# Editing a nanobody against the S4 domain protein YaaA

The target is the S4 domain protein YaaA: MKNIEKVKISTEFIKLDQFLKWLAVVDSGSEAKEVILNGEVKVNGDVEKRRGRKIYPEYKVEVFDKIYVVE

The starting binder is a nanobody, numbered sequentially along its chain: QVQLVESGGGLVQAGGSLRLSCAASGSIFRHNKNGWYRQAPGKQRELVATITYEGTTNYADSVKGRFTISRDNAKNTVYLQMNSLKPEDTAVYYCRHMELKYNELYDYWGQGTQVTVSS

The two are predicted to dock like this:
Amino acid sequence: MKNIEKVKISTEFIKLDQFLKWLAVVDSGSEAKEVILNGEVKVNGDVEKRRGRKIYPEYKVEVFDKIYVVE
Amino acid sequence: QVQLVESGGGLVQAGGSLRLSCAASGSIFRHNKNGWYRQAPGKQRELVATITYEGTTNYADSVKGRFTISRDNAKNTVYLQMNSLKPEDTAVYYCRHMELKYNELYDYWGQGTQVTVSS
């Protein structure tokens, strides 16, 4: 069973690569791009390979065996 | 623009304590998140702890119970209290400050401060 963490954003959305940096699961845009392109990220249950995918409230992002629910 | 200055590193015996400080200067946006990272020689940089402006904290498993992250918003300063230090805690410690505004993330890093723990 994977851990679930709720994450607040103050904006209408956040791009996936920016979100991974905000989560502190990556250190840089280059690392975020690599993780996303390698298929290591799921958005709402589906593998997402677009670093610019817009992430809205109530979306689920799964990476490194943890699920983040956007608030 | 935000600038970060780390301080408080040094040489300490195993079992000892150190308190790191990360002072931020410039215009600080309230929706921010700060963290401490460390990198030992020949190893990848790893997350140590994070704290939000509101005070929510997270810690790496390797430091839980020994390290405490805190902040003083009046001084724009984030602290890492490191107790019960071990030789494996030896590393350069970096502070990170992130601000999320206008759908953009602004990401700032300090230059690092050396912590050396001797046996």
């Amino acid at each position: 069973m994977k851990n679930i963490e709720k994450v607040k954003i103050s904006t209408e959305f956040i791009k996936l690569d920016q979100f991974l940096k905000w989560l502190a699961v990556v250190d840089s845009g280059s690392e975020a791009k690599e993780v996303i392109l390698n298929g290591e990220v799921k958005v709402n249950g589906d593998v997402e390979k677009r670093r610019g995918r817009k992430i809205y409230p109530e979306y689920k992002v799964e990476v490194f065996d943890k699920i983040y629910v956007v608030e | 623009q935000v600038q970060l200055v780390e301080s408080g590193g040094g040489l300490v015996q195993a079992g000892g304590s150190l308190r790191l400080s990360c002072a931020a200067s410039g215009s600080i946006f309230r929706h921010n998140k700060n963290g401490w990272y460390r990198q030992a020689p020949g190893k990848q940089r790893e997350l140590v702890a994070t704290i939000t402006y509101e005070g929510t904290t997270n810690y790496a498993d390797s430091v839980k119970g020994r390290f405490t992250i805190s902040r003083d918003n009046a001084k724009n300063t984030v602290y890492l209290q490191m107790n019960s230090l071990k030789p494996e805690d030896t590393a350069v410690y970096y502070c990170r400050h992130m601000e999320l505004k206008y759908n953009e993330l602004y990401d700032y890093w300090g230059q690092g401060t050396q912590v050396t723990v001797s046996s």

Every structure here was predicted, and every verdict on binding rests on a computed assessment of the interface rather than on measurement.

Round 1. The first edit was Lys33→Val, in the binder's CDR1. The starting design, which served as the parent, had no reliable placement on the target, so Lys33 had no known partners. The modelled interface stayed about the same. Exchanging a long, charged side chain for a short, branched one left the binding pose unresolved, and the edit was set aside.

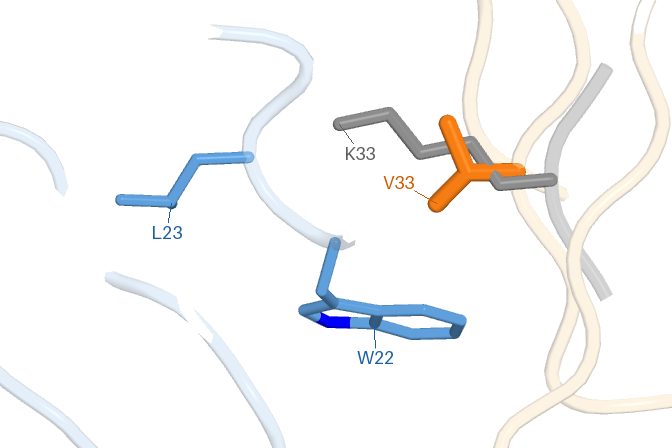
Lys33→Val near target Trp22 and Leu23, with the old side chain in gray, the new one in orange and target residues in blue. These views use one predicted model apiece and draw its polar contacts as dashes; some don't hold up in repeat predictions, and the text doesn't count them.

Round 2. Met98→Ala cut a flexible CDR3 side chain, also without assignable contacts, down to a methyl group. The modelled interface deteriorated, and the parent was kept. Neither design docked convincingly, so no particular lost contact can be blamed.

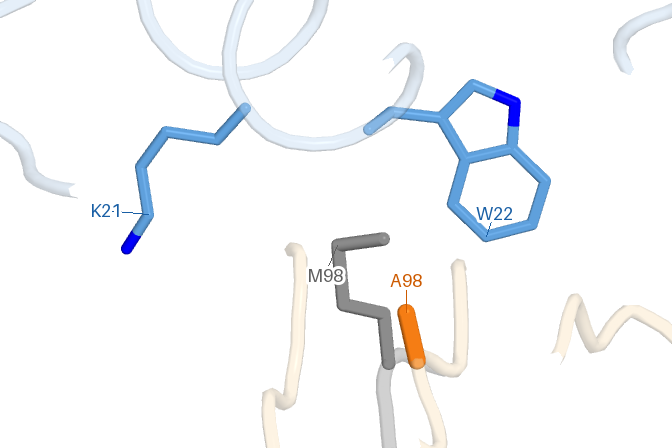
Met98→Ala with target Lys21 and Trp22.

Round 3. In CDR1, His31→Ser replaced an imidazole ring, whose partners were unknown, with a small hydroxyl group. This made no real difference to the modelled interface. The placement remained uncertain, and the histidine stayed.

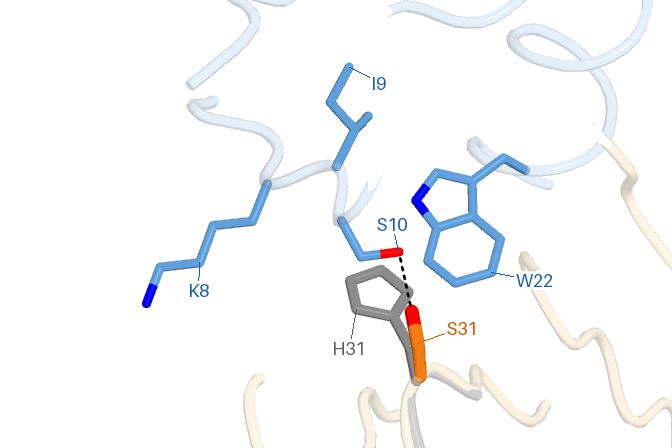
His31→Ser beside target Lys8, Ile9, Ser10 and Trp22.

Round 4. Lys33→Ser/Arg96→Thr/Leu100→Ala shortened one side chain in CDR1 and two in CDR3, none with established contacts. Together they made the modelled interface deteriorate and were discarded. The variant gave up two positive charges and some hydrophobic surface, but without a dependable pose it is unclear which loss mattered.

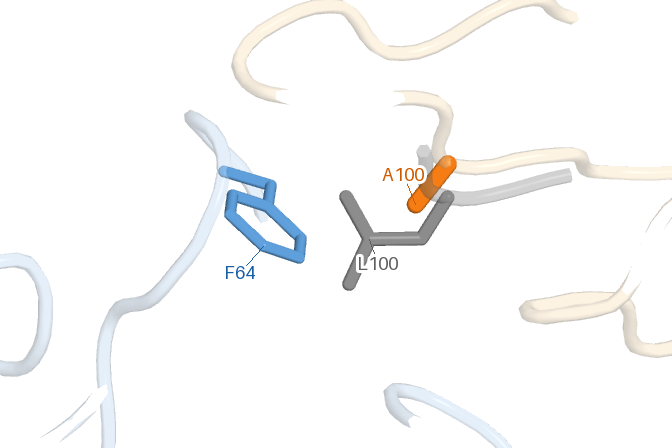
Leu100→Ala and target Phe64, with the old binder laid onto the new pose.

Round 5. Glu99→Gln removed a negative charge from CDR3 while preserving the side chain's shape; the glutamate had no identifiable partner. The modelled interface was essentially unchanged. Neutralizing this position did not settle the binder onto a site, and the parent stood.

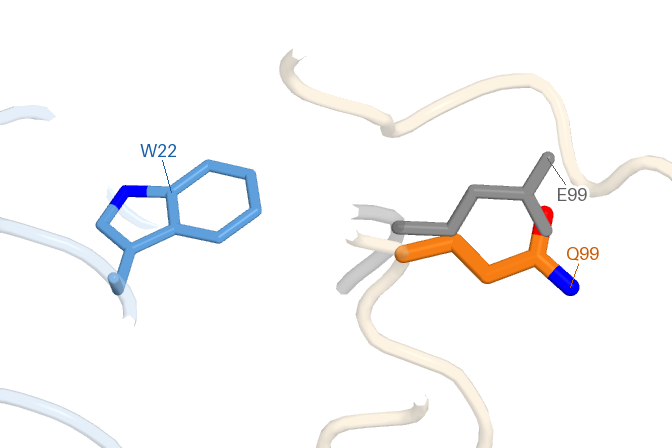
Glu99→Gln next to target Trp22.

Round 6. His31→Lys/Asn58→Leu/Asn103→Tyr altered one residue in each CDR, again with no known contacts to lose. The modelled interface deteriorated, so the starting design remained the parent. The added charge, aliphatic group and aromatic ring produced no trustworthy pose, and their separate effects cannot be read.

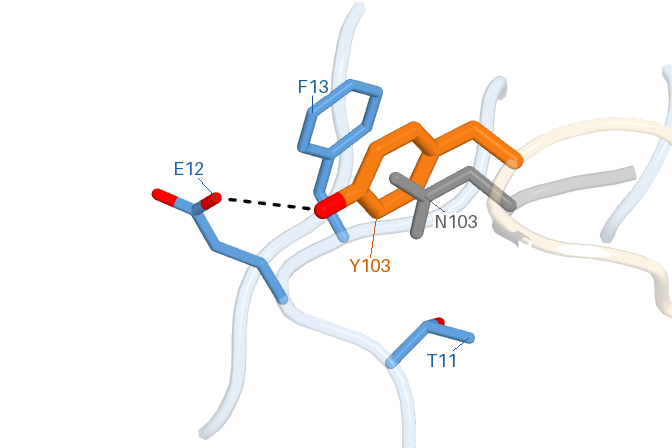
Asn103→Tyr alongside target Thr11, Glu12 and Phe13.

Round 7. Lys33→Arg kept the positive charge of the still unplaced lysine but spread it over a flat guanidinium group. The modelled interface improved, and a credible pose emerged. Arg33 rested against the target's Trp22, a helix residue, and hydrogen-bonded to its backbone. Arginine reaches farther than lysine and offers more hydrogen-bond donors, which probably helped anchor this version of the binder. The variant became the parent.

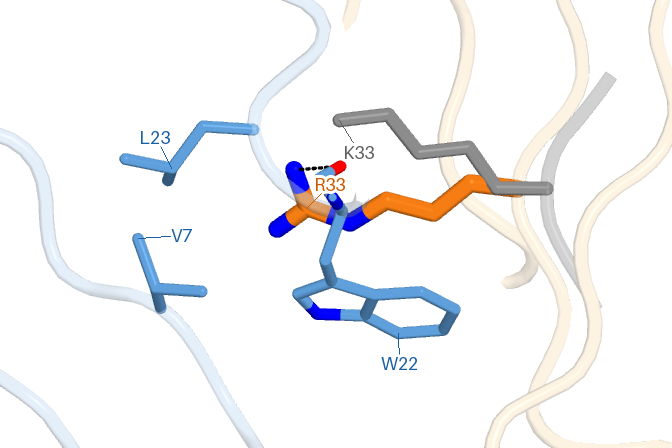
Lys33→Arg among target Val7, Trp22 and Leu23.

Round 8. Thr50→Pro changed a CDR2 residue that only grazed the target's Ala24. The modelled interface improved again, and the edit was carried forward. Pro50 made no persistent contact itself, but the binder's Arg96 gained a hydrogen bond to the backbone of target Asp27. Proline restricts the backbone, so the benefit may have been indirect, through a small shift in how the binder sat.

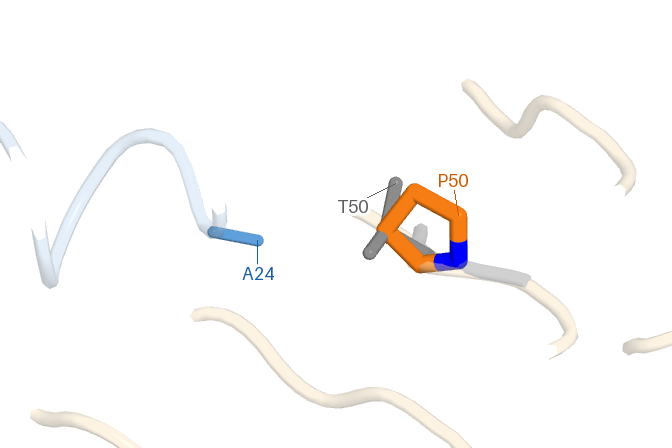
Thr50→Pro near target Ala24.

Round 9. Met98→Ala was tried on the new parent, in which the methionine lay against target Lys21 and Trp22. The modelled interface deteriorated sharply. No reliable pose survived, and the edit was rejected. With its neighbors as they were, methionine probably supplied nonpolar contact that a methyl group could not replace.

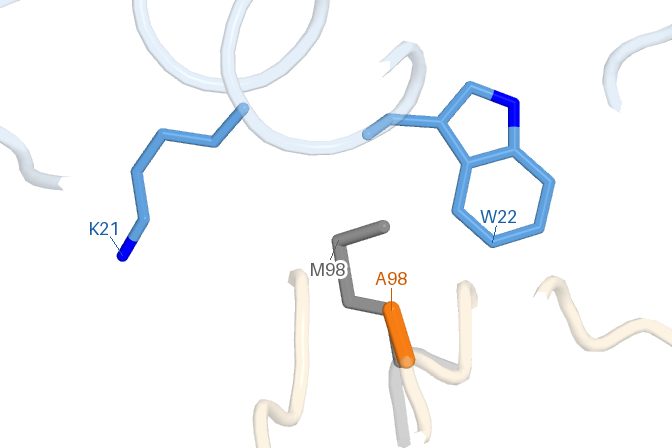
Met98→Ala facing target Lys21 and Trp22.

Round 10. The edits were Arg33→Gln/Asn34→Thr/Met98→Leu. In the parent, Arg33 bonded to and leaned on target Trp22, Asn34 had no lasting contact, and Met98 touched target Lys21 and Trp22. A large deterioration of the modelled interface followed, leaving the pose uncertain and the parent in place. Disturbing two partners of the tryptophan at once is a plausible cause, although no edit was isolated.

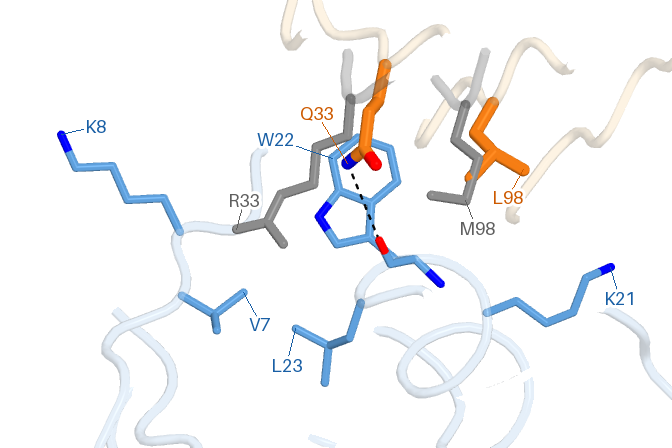
Arg33→Gln and Met98→Leu with target Val7, Lys8, Lys21, Trp22 and Leu23.

Round 11. Phe29→Trp/Leu100→Ile/Asp107→Pro involved both CDR1 and CDR3. Phe29 brushed target Ser10, and Asp107 brushed target Lys21 and Asp27. Leu100 nestled against target Ile9, Thr11, Ile14 and Trp22, with its backbone hydrogen-bonded to Ser10. The modelled interface deteriorated severely, and the set was dropped. The binder no longer had a clear placement. Isoleucine branches closer to the backbone and may have fitted leucine's site poorly, but the larger ring or the proline could also have been responsible.

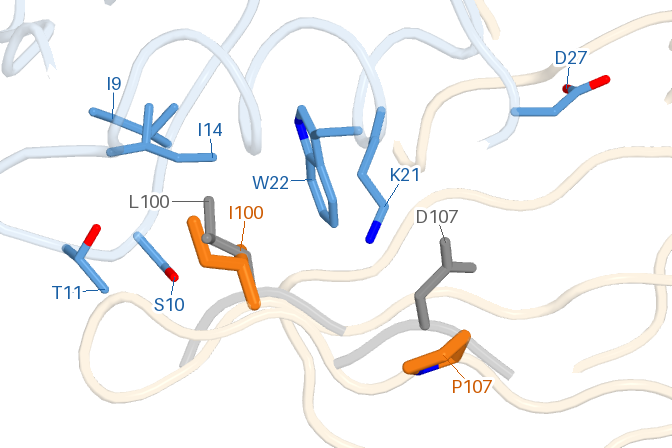
Leu100→Ile and Asp107→Pro amid target Ile9, Ser10, Thr11, Ile14, Lys21, Trp22 and Asp27.

Round 12. Arg33→Val/Glu104→Thr/Leu105→Val introduced three short, branched side chains. Arg33 had engaged target Trp22, Glu104 had just reached target Gln18, and Leu105 had lain along the target helix at Gln18, Lys21 and Trp22. The modelled interface deteriorated greatly and the pose became unreliable, so none was kept. The shorter residues may have fallen short of the helix, though this variant could not show which mattered.

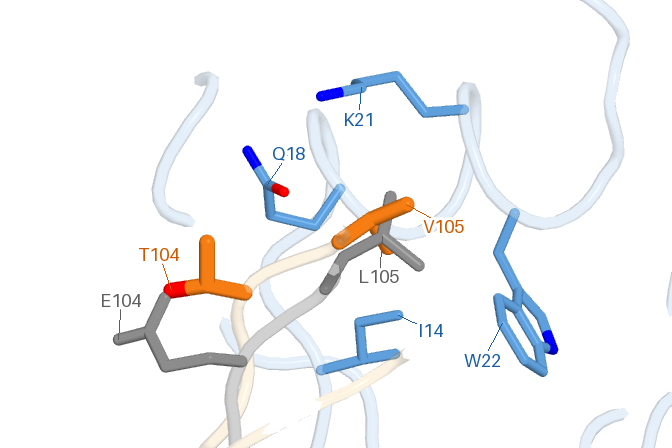
Leu105→Val and Glu104→Thr by target Ile14, Gln18, Lys21 and Trp22.

Round 13. Arg33→Val was then made alone, replacing the side chain that touched target Trp22 and bonded to its backbone. Once more the modelled interface deteriorated steeply, with no convincing pose, and arginine was retained. This edit was therefore enough to account for the previous round's result. Valine's side chain cannot donate a hydrogen bond, and apparently nothing in this parent compensated.

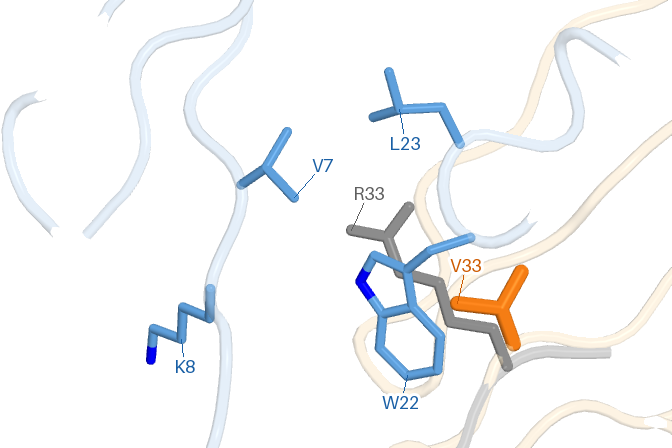
Arg33→Val with target Val7, Lys8, Trp22 and Leu23.

Round 14. Phe29→Ser/His31→Ser/Thr56→Ser placed serines in CDR1 and CDR2. Phe29 had only skimmed target Ser10, and Thr56 had no consistent partner. His31 had contacted target Lys8, Ile9, Ser10 and Trp22 and hydrogen-bonded to the Lys8 backbone. The modelled interface improved, making this variant the parent. Ser31 hydrogen-bonded to target Ser10, while Ser29 and Ser56 held no stable contacts. Small polar residues may suit this target loop better than rings, but the gain belongs to the set; His31→Ser alone had changed little in the starting design.

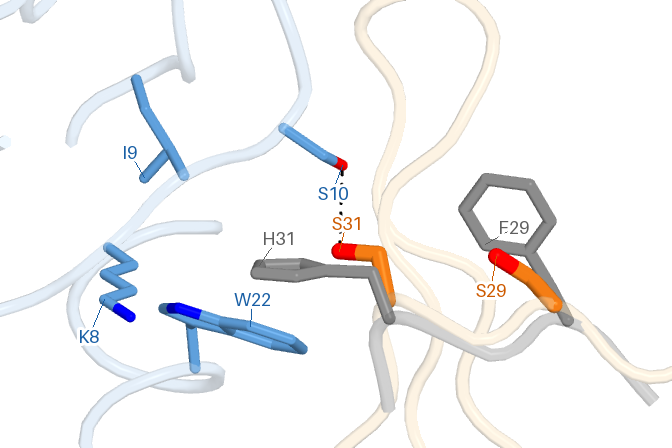
His31→Ser and Phe29→Ser beside target Lys8, Ile9, Ser10 and Trp22.

Round 15. Glu99→Gln returned, now at a residue in glancing contact with target Trp22. The modelled interface held roughly level, and the parent was not replaced. Gln99 touched the tryptophan just as lightly, while the binder's Leu100 lost its backbone hydrogen bond to target Ser10. As in round 5, the charge seemed to matter little.

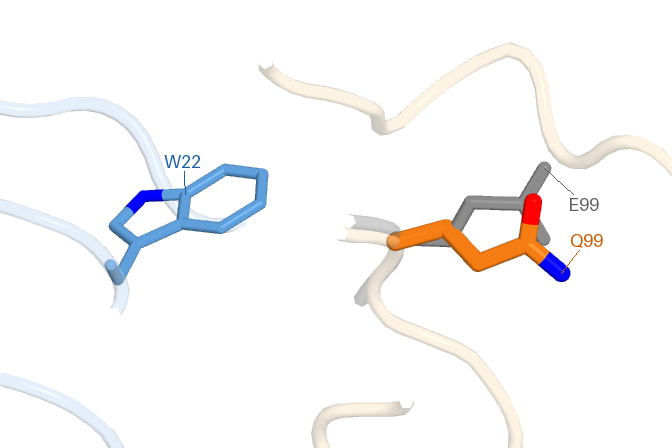
Glu99→Gln near target Trp22.

Round 16. Arg33→Val/Met98→Ala/Glu99→Gln combined three edits previously tried singly. All three old residues met target Trp22: Arg33 by contact and a bond to its backbone, Met98 while also touching Lys21, and Glu99 only marginally. The modelled interface improved, and the variant became the parent. Val33 sat against target Trp22 and Leu23, the Ala98 backbone hydrogen-bonded to Trp22, and Gln99 stayed peripheral. The binder's Ser31 gained a backbone bond to Trp22, along with closer contact and a further bond at target Ser10. In exchange, the binder's Arg45 lost a salt bridge to target Asp27, and its Arg96 lost contact with Asp27 and a bond to the backbone of target Val26. Shrinking positions 33 and 98 together may have let the binder's backbone approach the tryptophan, something neither edit achieved alone. Gln99 and the serines from round 14, absent in those earlier tests, may also have contributed.

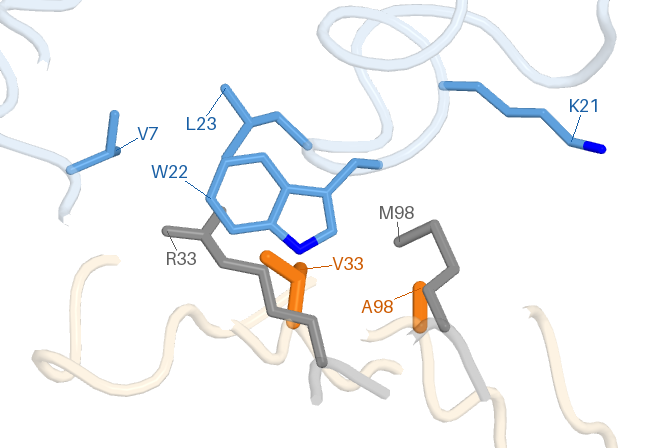
Arg33→Val and Met98→Ala around target Val7, Lys21, Trp22 and Leu23.

Round 17. Leu105→Arg put a long, charged side chain where leucine covered target Gln18, Lys21 and Trp22. The modelled interface deteriorated drastically, and the edit was not kept. The variant had no dependable pose. Arginine probably fitted the nonpolar faces of these side chains less well and brought a positive charge close to that of Lys21.

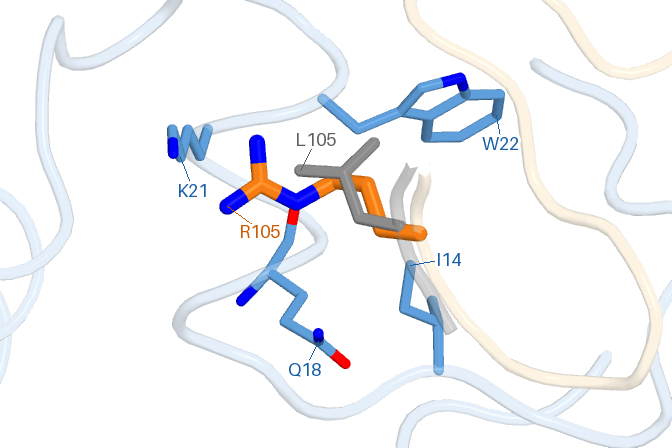
Leu105→Arg with target Ile14, Gln18, Lys21 and Trp22, the variant laid onto the earlier design's pose.

Round 18. Ser29→Phe/Ser31→Ala/Ser56→Asp replaced the three serines. By now Ser29 hydrogen-bonded to target Ser10, and Ser56 lightly touched target Glu5. Ser31 contacted target Ile9 and Ser10, bonded to Ser10 and its backbone, and reached Trp22 through its own backbone. The result was a major deterioration of the modelled interface, with no clear pose, and the parent stayed. Losing the hydroxyls around Ser10 is a likely reason, though Asp56 may also have been repelled by Glu5.

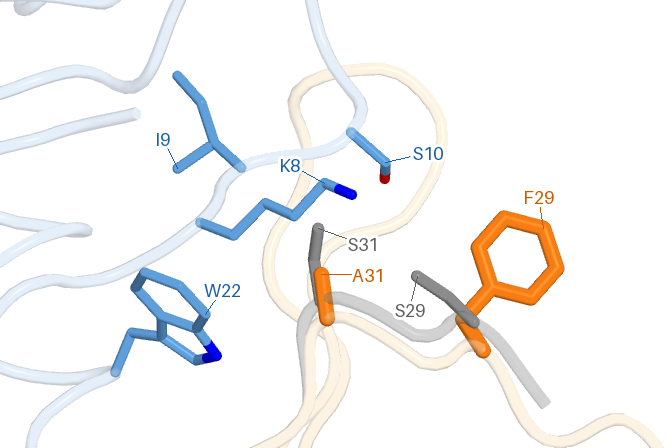
Ser31→Ala and Ser29→Phe by target Lys8, Ile9, Ser10 and Trp22.

The best design was the one from round 16, which differed from the start by Phe29→Ser/His31→Ser/Lys33→Val/Thr50→Pro/Thr56→Ser/Met98→Ala/Glu99→Gln. Its modelled interface was greatly improved over the starting one, although the prediction was only moderately confident.

Its sequence is: QVQLVESGGGLVQAGGSLRLSCAASGSISRSNVNGWYRQAPGKQRELVAPITYEGSTNYADSVKGRFTISRDNAKNTVYLQMNSLKPEDTAVYYCRHAQLKYNELYDYWGQGTQVTVSS

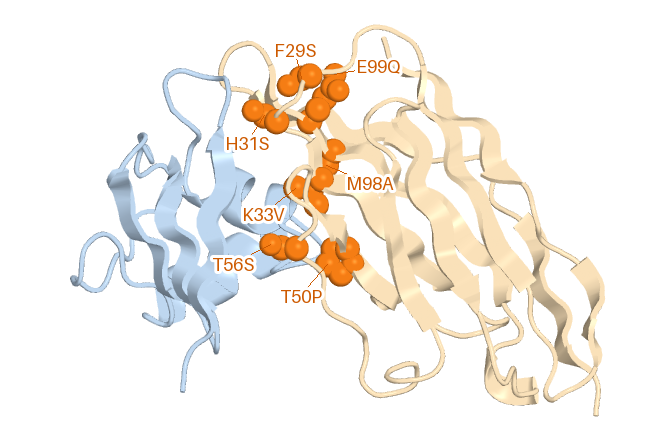
The whole final complex, with the target in pale blue, the binder in pale orange and the side chains that differ from the start as orange spheres.

The predictions favor a binder built around the target's Trp22, with compact nonpolar side chains against it and backbone groups close enough to hydrogen-bond. In the best design, binder Val33 covered target Trp22 and Leu23, Leu100 met Ile9, Ile14 and Trp22, and Leu105 lay over Gln18, Lys21 and Trp22. The backbones of binder Ser31 and Ala98 bonded to the tryptophan. Binder Pro50, whose early benefit seemed indirect, ended up against target Ala24.

Around that core, the models favor polar partners, including small hydroxyl side chains at binder positions 29 and 31 for target Ser10. Binder Glu54 bonded to the backbone of target Lys8, Arg96 to those of Lys21 and Trp22, and Asn103 to those of Glu12 and Phe13. Binder Glu104 bonded to target Gln18, and Asp107 formed a salt bridge with Lys21. None of these five was edited alone, so their individual value is unknown. Binder position 99 accepted either glutamate or glutamine.

The predictions argue against arginine at binder position 105, against replacing the serines as a group, and against shrinking position 33 or 98 alone. Those two positions appeared to work as a pair, with either the long Arg33 and Met98 or the short Val33 and Ala98, and the short pair, accompanied by Gln99 and the serines, gave the better predicted fit.